The target is a DUF6514 family protein from Cellulosilyticum.

Target sequence: MTIEKVLVGKNDLPLGTVNYYMIKKLGYYGEDFYGVEVAESSSDQMTSHIEYFSENAAEANELVTALYKNSVSGVHLQEVIDELIH

Starting antibody Fv, numbered sequentially along each chain: VH: EVQLVESGGGLVQPGGSLRLSCVASGLSFRISIMSWVRQAPGKGLEWVSAIKGKRGTTYYSDSVKGRFTISRDSSMNTLYLQMDSLRVEDTAVYFCARQGFGIVNGPVHLSSEFNYWGQGTLVTVSS VL: QSVVTQPPSVSAAPGQKVTISCSGGSFATDGSYFSWYQQLPGTAPKLLIYDNNQRSSGIPDRFSGSKSGTSATLDITGLQTGDEADYYCGTVDSSRNAGVFGGGTKLTVL

This is the structural model for those sequences.
């Protein structure tokens, strides 16, 4: 369950708007776990893709920023995370 | 603050070997694409090699392919360049750099955005 | 070998404008992205421009980049003596998965 969501960047593209959020969830003992949400909106559609990948806030912010700067689409998010992290 | 510090340069004879190291701090090595770029004395920049991802996919320029091996130790935030069968034309300052990536509807590929650089280590190949 | 071409030198007086060109090789396309680097004497290169026209953090707006077809340009306005350096363009040959730098341009401010 996402407990924090901070906008890192937004791209206005011909297909619509893509928002890149750094997100956080808490574990059972309150440990932080960070990830990214790529939220895509076009005329009548809203989609979100979520991946959690790091206990380190600075690392997560760095990767979310890179995803934003590279305009990574939501459908490719898991592949990119798998290639870089896993 | 991001720092990249190269070491291991020196004088070596043709046909010899040398191993360069680059220690990174202030960035997540795990999610970075790391590269070597060299500059021969009085010459321009030449991209040499890159390594990306946890699986360690490697890329090499044609000029070093088969002779140089890029590797990393993410637990030590250290990038390596093993240089074998060295030639006089390999004489250069070797820079460690963080290289950007791009994505176009698929795999992660290299970009030309080198946003952090070390100060370089000199390799001289001479008899 | 992937080759990108720059003029070997350019010069202008303080306060003036220079333009440095970067001609992509046969591998470059309309979709190619270019970057620009400044190298002051005795130092490592510094990123000025990425993605054709995006300034790196801390780079003043008198540095600007642009792309036309498979060629890129770096414009420097309001030249200062501290701008005297070597300038490199960079791109990627995607068919080889390889970075490519231009040969460099020496800027003299006189």
């Amino acid at each position: 369950m996402t407990i924090e969501k901070v906008l890192v960047g937004k791209n206005d593209l011909p297909l619509g708007t893509v928002n890149y959020y750094m997100i956080k969830k808490l574990g059972y003992y309150g440990e932080d776990f960070y990830g990214v949400e790529v939220a895509e909106s076009s005329s009548d559609q809203m989609t979100s893709h979520i991946e959690y990948f790091s206990e380190n806030a600075a690392e997560a912010n760095e990767l979310v920023t890179a995803l934003y700067k590279n305009s990574v689409s939501g459908v490719h998010l898991q592949e990119v995370i798998d290639e870089l992290i896993h | 603050e991001v720092q990249l510090v190269e070491s291991g340069g020196g004088l070596v004879q043709p046909g010899g070997s040398l191993r360069l190291s680059c220690v990174a701090s202030g960035l997540s090595f795990r999610i970075s694409i790391m590269s070597w770029v060299r500059q021969a004395p009085g010459k321009g920049l030449e991209w040499v090699s890159a390594i990306k991802g946890k699986r360690g996919t490697t890329y090499y320029s044609d000029s070093v392919k088969g002779r140089f091996t890029i590797s990393r130790d993410s637990s030590m935030n250290t990038l390596y360049l093993q240089m074998d069968s060295l030639r006089v034309e390999d004489t250069a300052v070797y820079f460690c750099a963080r290289q950007g990536f791009g994505i176009v509807n698929g795999p992660v590929h290299l970009s030309s955005e080198f946003n952090y650089w070390g100060q370089g280590t000199l390799v001289t190949v001479s008899s | 070998q992937s080759v990108v071409t720059q003029p070997p030198s350019v010069s202008a007086a303080p306060g003036q404008k220079v333009t440095i060109s970067c001609s992509g090789g046969s591998f470059a396309t309309d979709g190619s992205y270019f970057s620009w680097y400044q190298q002051l004497p005795g130092t490592a290169p510094k990123l000025l421009i990425y993605d054709n026209n995006q300034r790196s953090s801390g780079i003043p707006d008198r540095f600007s980049g642009s792309k036309s077809g498979t060629s890129a340009t770096l414009d420097i306005t309001g030249l200062q003596t501290g701008d005297e350096a070597d300038y490199y363009c960079g791109t990627v040959d995607s068919s080889r998965n390889a970075g490519v730098f231009g040969g460099g341009t020496k800027l003299t401010v006189l």

All structures and binding outcomes here are computed predictions, untested by experiment.

Round 1 makes the swap VH R30E in CDR-H1. Arg30 forms a salt bridge with target Glu59, hydrogen-bonds to the Phe53 backbone and touches Ile85. Does the swap weaken or strengthen predicted association?

Result: It weakens it greatly, leaving no reliable bound structure. Glutamate probably repels target Glu59, and it cannot donate the hydrogen bond.

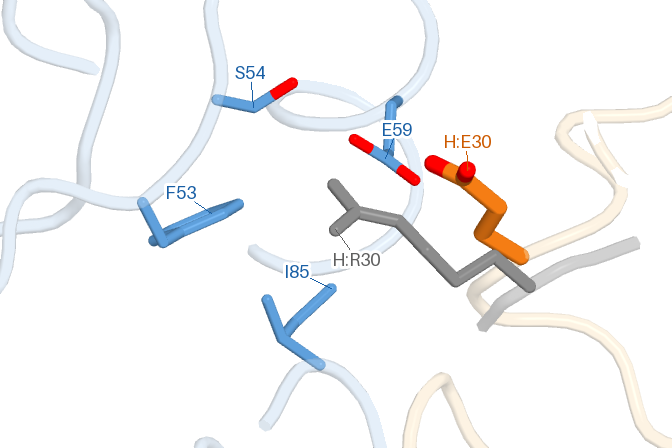
VH R30E, with the old side chain gray, the new one orange, and target Phe53, Ser54, Glu59 and Ile85 blue. Only one of the repeated predictions is pictured each time, with dashes for its possible hydrogen bonds; the discussion ignores those that don't recur across predictions.

Round 2 combines VH I31D, I103L, G106A and V108T. In CDR-H1, Ile31 contacts target Glu59, Glu62, Leu63 and Ile85. In CDR-H3, Ile103 meets target Asn70, Val72 and Val80; Gly106 grazes target His76 and Glu79; and Val108 meets target Val80, Glu83 and Leu84. How does this variant compare with the baseline, the best design so far?

Result: It is predicted to bind far more weakly, with no dependable placement. Aspartate beside two target glutamates is a plausible cause, but no swap is isolated.

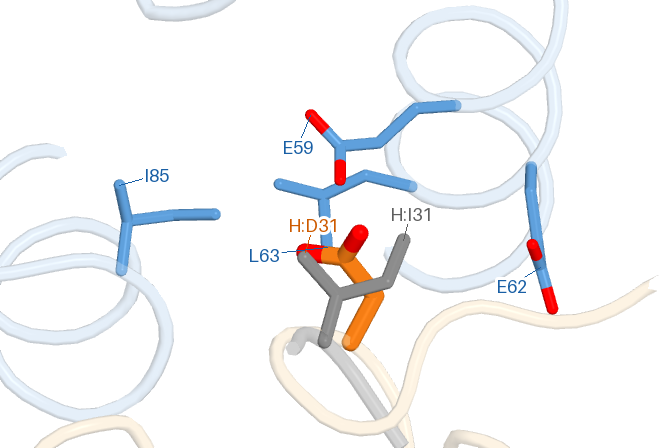
VH I31D, overlaid on the earlier pose, with target Glu59, Glu62, Leu63 and Ile85.

Round 3 tries VH V108G. Val108 rests against target Val80, Glu83 and Leu84, and its backbone hydrogen-bonds to Glu83. True or false: the variant is predicted to bind less tightly?

Result: True, by a wide margin, and its position becomes uncertain. Glycine likely gives up hydrophobic contact and loosens the loop.

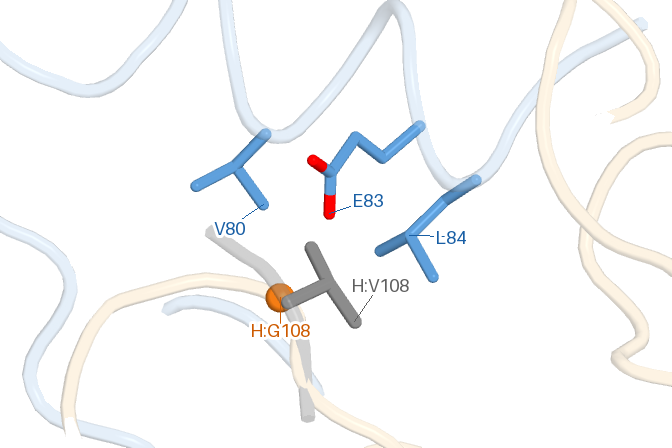
VH V108G with target Val80, Glu83 and Leu84.

Round 4 replaces the same valine through VH V108P. Does this favour or disfavour modelled binding?

Result: It strongly disfavours it, and no convincing complex emerges. Proline is nonpolar, but its rigid ring and missing backbone NH may spoil the fit against target Glu83.

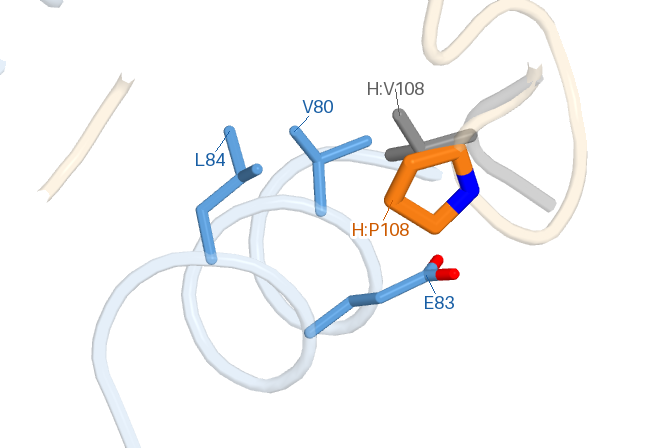
VH V108P, overlaid on the earlier pose, with target Val80, Glu83 and Leu84.

Round 5 tries VL D51N in CDR-L2, where Asp51 has no lasting target contact. Is predicted association weaker or stronger?

Result: Neither, so the baseline stays. Asn51 hydrogen-bonds to the backbone of target Lys69, perhaps only replacing a bond to water.

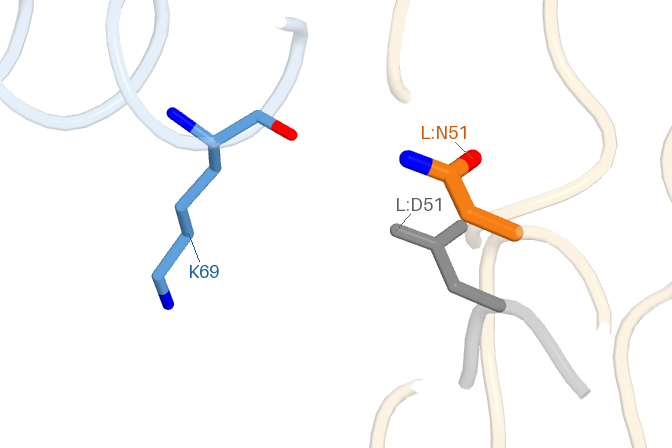
VL D51N with target Lys69.

Round 6 tries VH R98S in CDR-H3, where Arg98 forms a salt bridge with target Glu62. How does the variant bind relative to the baseline?

Result: Far more weakly in the prediction, with no trustworthy bound arrangement. Short, neutral serine cannot replace what appears to be an important charge pair.

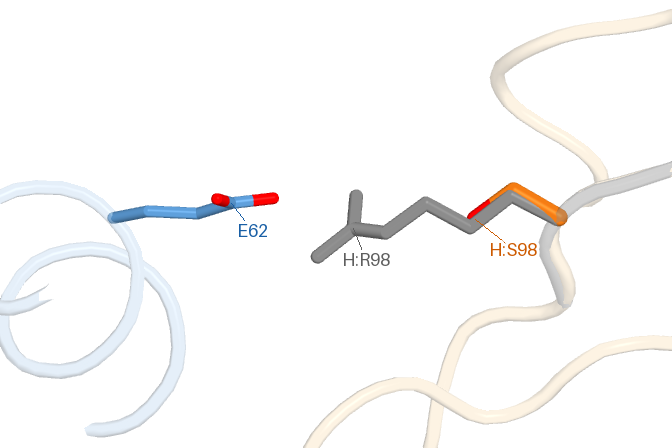
VH R98S, overlaid on the earlier pose, with target Glu62.

Round 7 combines VH S28T and R30K in CDR-H1 with N105G and H109S in CDR-H3. Ser28 hydrogen-bonds to target Glu59; Arg30 engages target Phe53, Glu59 and Ile85; Asn105 brushes target His76; and His109 has no regular partner. True or false: predicted binding is looser?

Result: True, much looser, and the binder finds no clear footing. Lysine may lack arginine's reach and hydrogen-bonding geometry, though any of the swaps could contribute.

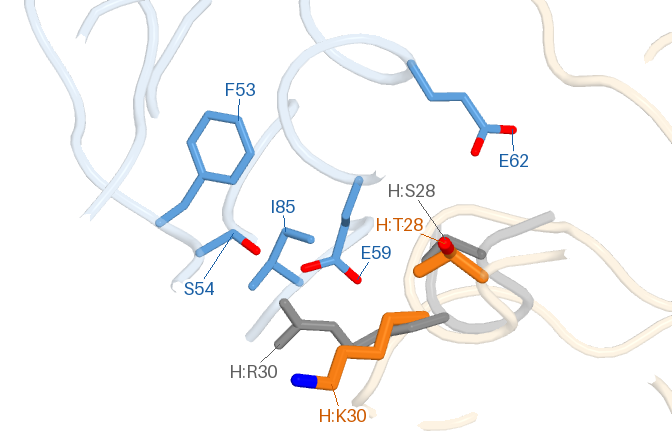
VH R30K and S28T with target Phe53, Ser54, Glu59, Glu62 and Ile85.

Round 8 tries VH N105D, changing the asparagine that brushes target His76. Does this favour or disfavour computed binding?

Result: It does neither, and the starting design remains the baseline. Aspartate, similar in shape, keeps the same faint contact.

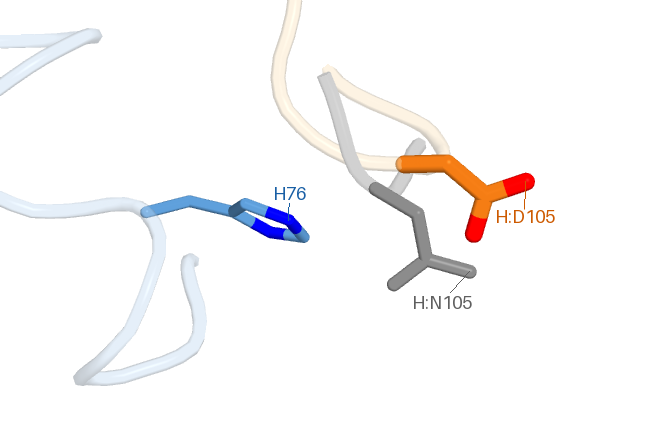
VH N105D with target His76.

Round 9 tries VH S28P, where Ser28 both touches and hydrogen-bonds to target Glu59. Does predicted association weaken or strengthen?

Result: It strengthens, making this the new baseline. Pro28 loses the hydrogen bond but lies against target Glu59 and Glu62, while VH Arg55 gains contact with target His86. Proline may steady CDR-H1 in a shape that suits the target helix.

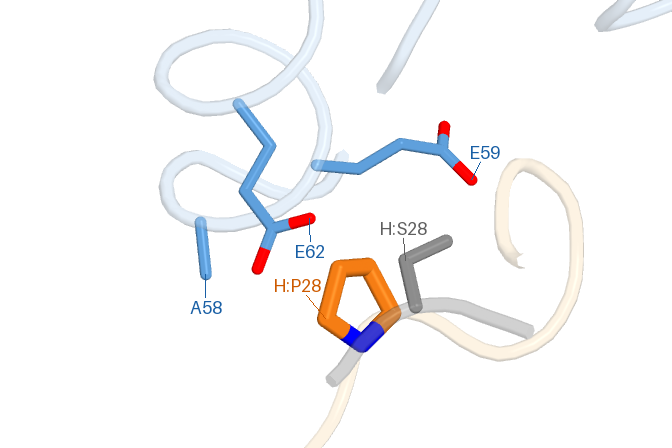
VH S28P with target Ala58, Glu59 and Glu62.

Round 10 tries VH K52R in CDR-H2, where Lys52 forms a salt bridge with target Glu83. How does the variant compare with the baseline?

Result: It is predicted to bind far more weakly. Arg52 keeps the bridge and adds a hydrogen bond to the Glu83 backbone, but VH Ile103 loses its backbone bond to target Asn70, and VH Asn105 its contact with target His76. The bulkier group may displace CDR-H3.

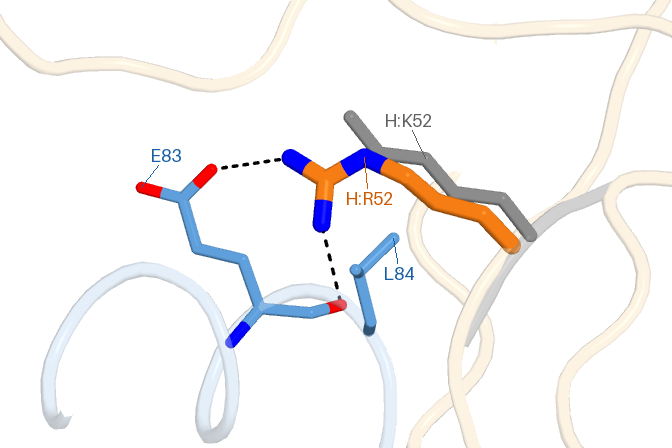
VH K52R with target Glu83 and Leu84.

Round 11 tries VH N105T. In this baseline, Asn105 sits against target His76. True or false: the swap loosens modelled binding?

Result: True, so it is dropped. Thr105 makes no consistent target contact. Its branched side chain may suit this loop less well than asparagine or aspartate.

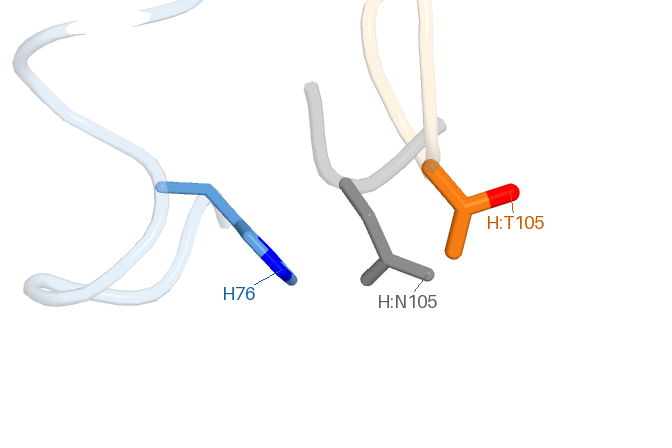
VH N105T with target His76.

Round 12 tries VH G102L in CDR-H3, where Gly102 just reaches target Asn70. Is predicted binding favoured or disfavoured?

Result: Favoured, and the swap joins the baseline. Leu102 still only skims target Asn70. VH Ile31 gains contact with target Leu84, while VH Arg55 loses target His86. These contacts do not clearly explain the gain.

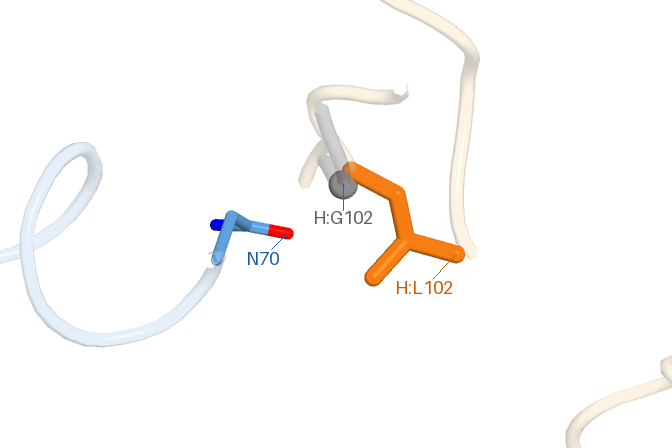
VH G102L with target Asn70.

Round 13 combines VH P107R and N115D in CDR-H3 with VL A28V in CDR-L1 and VL G99A in CDR-L3. Pro107 lightly touches target Glu79 and Glu83; the others have no persistent target contact. Does computed association weaken or strengthen?

Result: It strengthens, and all four swaps carry forward. VH Arg107 forms a salt bridge with target Glu83. VH Lys52 gains packing against Glu83 and VH Arg55 against target His86, while VH Asn105 loses target His76. No single swap can take the credit.

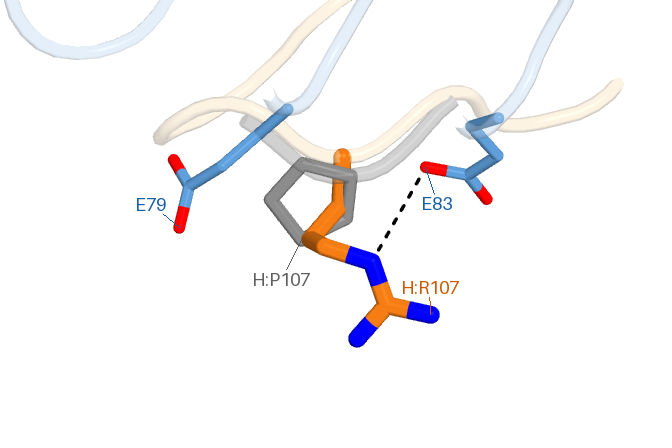
VH P107R with target Glu79 and Glu83.

Round 14 tries VH G106W, where Gly106 grazes target His76, Glu79, Val80 and Glu83. How does binding compare with the baseline?

Result: It is predicted to be weaker. Trp106 leans on target His76 and Glu79, but VH Ile31 loses target Leu63. The large ring may tilt the binder away from that nonpolar contact.

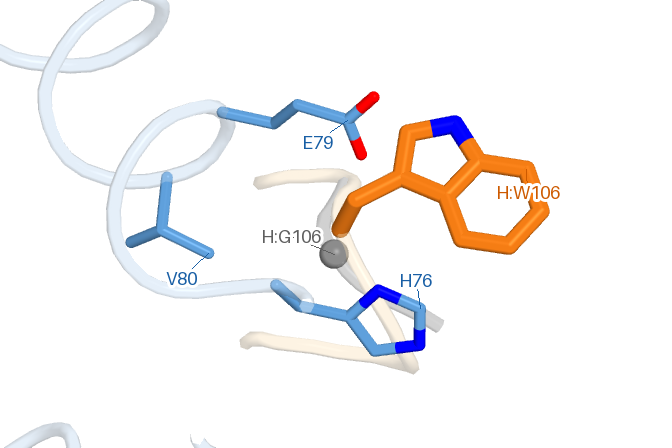
VH G106W with target His76, Glu79 and Val80.

Round 15 tries VH I31F, where Ile31 now contacts target Glu59, Leu63 and Leu84. True or false: the variant is expected to bind less tightly?

Result: True, far less tightly. Phe31 meets target Glu59 and Ile85 but neither leucine, suggesting the ring does not fit. VH Ile103 also loses target Ala66, although the VH Gly106 backbone gains a hydrogen bond to target His76.

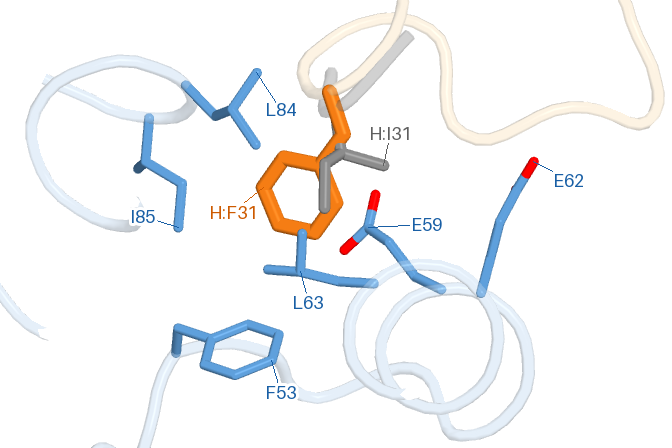
VH I31F with target Phe53, Glu59, Glu62, Leu63, Leu84 and Ile85.

Round 16 tries VH R107V, replacing the arginine paired with target Glu83. Does this favour or disfavour predicted binding?

Result: It does neither, so the baseline stands. Val107 only skims Glu83, the VH Gly106 backbone gains a hydrogen bond to target His76, and VH Ile103 loses target Ala66. This salt bridge seems dispensable, perhaps because VH Lys52 already pairs with the same glutamate.

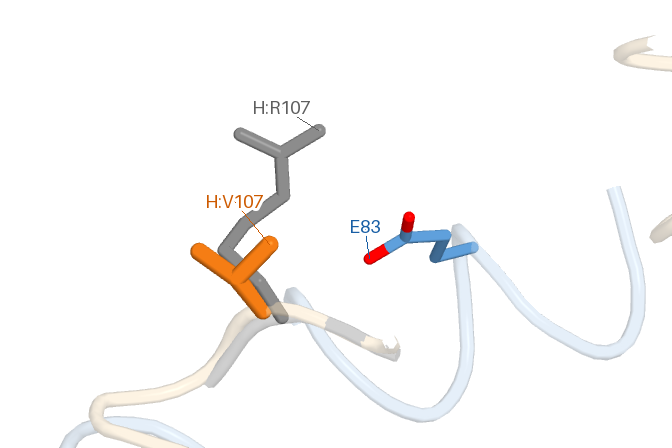
VH R107V with target Glu83.

The best design overall comes from round 13 and carries VH S28P, G102L, P107R and N115D with VL A28V and G99A. Its interface is confidently modelled, and it is predicted to bind far better than the start.

Final sequence: VH: EVQLVESGGGLVQPGGSLRLSCVASGLPFRISIMSWVRQAPGKGLEWVSAIKGKRGTTYYSDSVKGRFTISRDSSMNTLYLQMDSLRVEDTAVYFCARQGFLIVNGRVHLSSEFDYWGQGTLVTVSS VL: QSVVTQPPSVSAAPGQKVTISCSGGSFVTDGSYFSWYQQLPGTAPKLLIYDNNQRSSGIPDRFSGSKSGTSATLDITGLQTGDEADYYCGTVDSSRNAAVFGGGTKLTVL

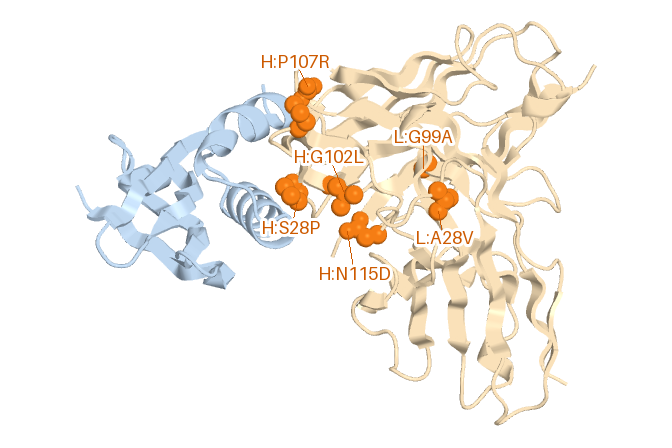
The final complex, with the target pale blue, the binder pale orange and side chains changed from the start as orange spheres.

What does this target want from a binder? The predictions favour positive VH side chains facing its acidic helices: Arg30 for target Glu59, Arg98 for target Glu62, and Lys52, rather than arginine, for target Glu83. They also favour aliphatic VH Ile31 and Val108 against target Leu63 and Leu84, alongside VH Phe101 and Ile103, which cover target Ala66, Val72, Val80 and Leu84 but are never tested alone. Proline at VH 28 and leucine at VH 102 help, while VH 107 accepts arginine or valine.

The predictions argue against acid at VH 30, serine at VH 98, glycine or proline at VH 108, and threonine at VH 105. They also discourage the bulkier side chains tried at VH 31, 52 and 106, where new local contacts come with losses elsewhere.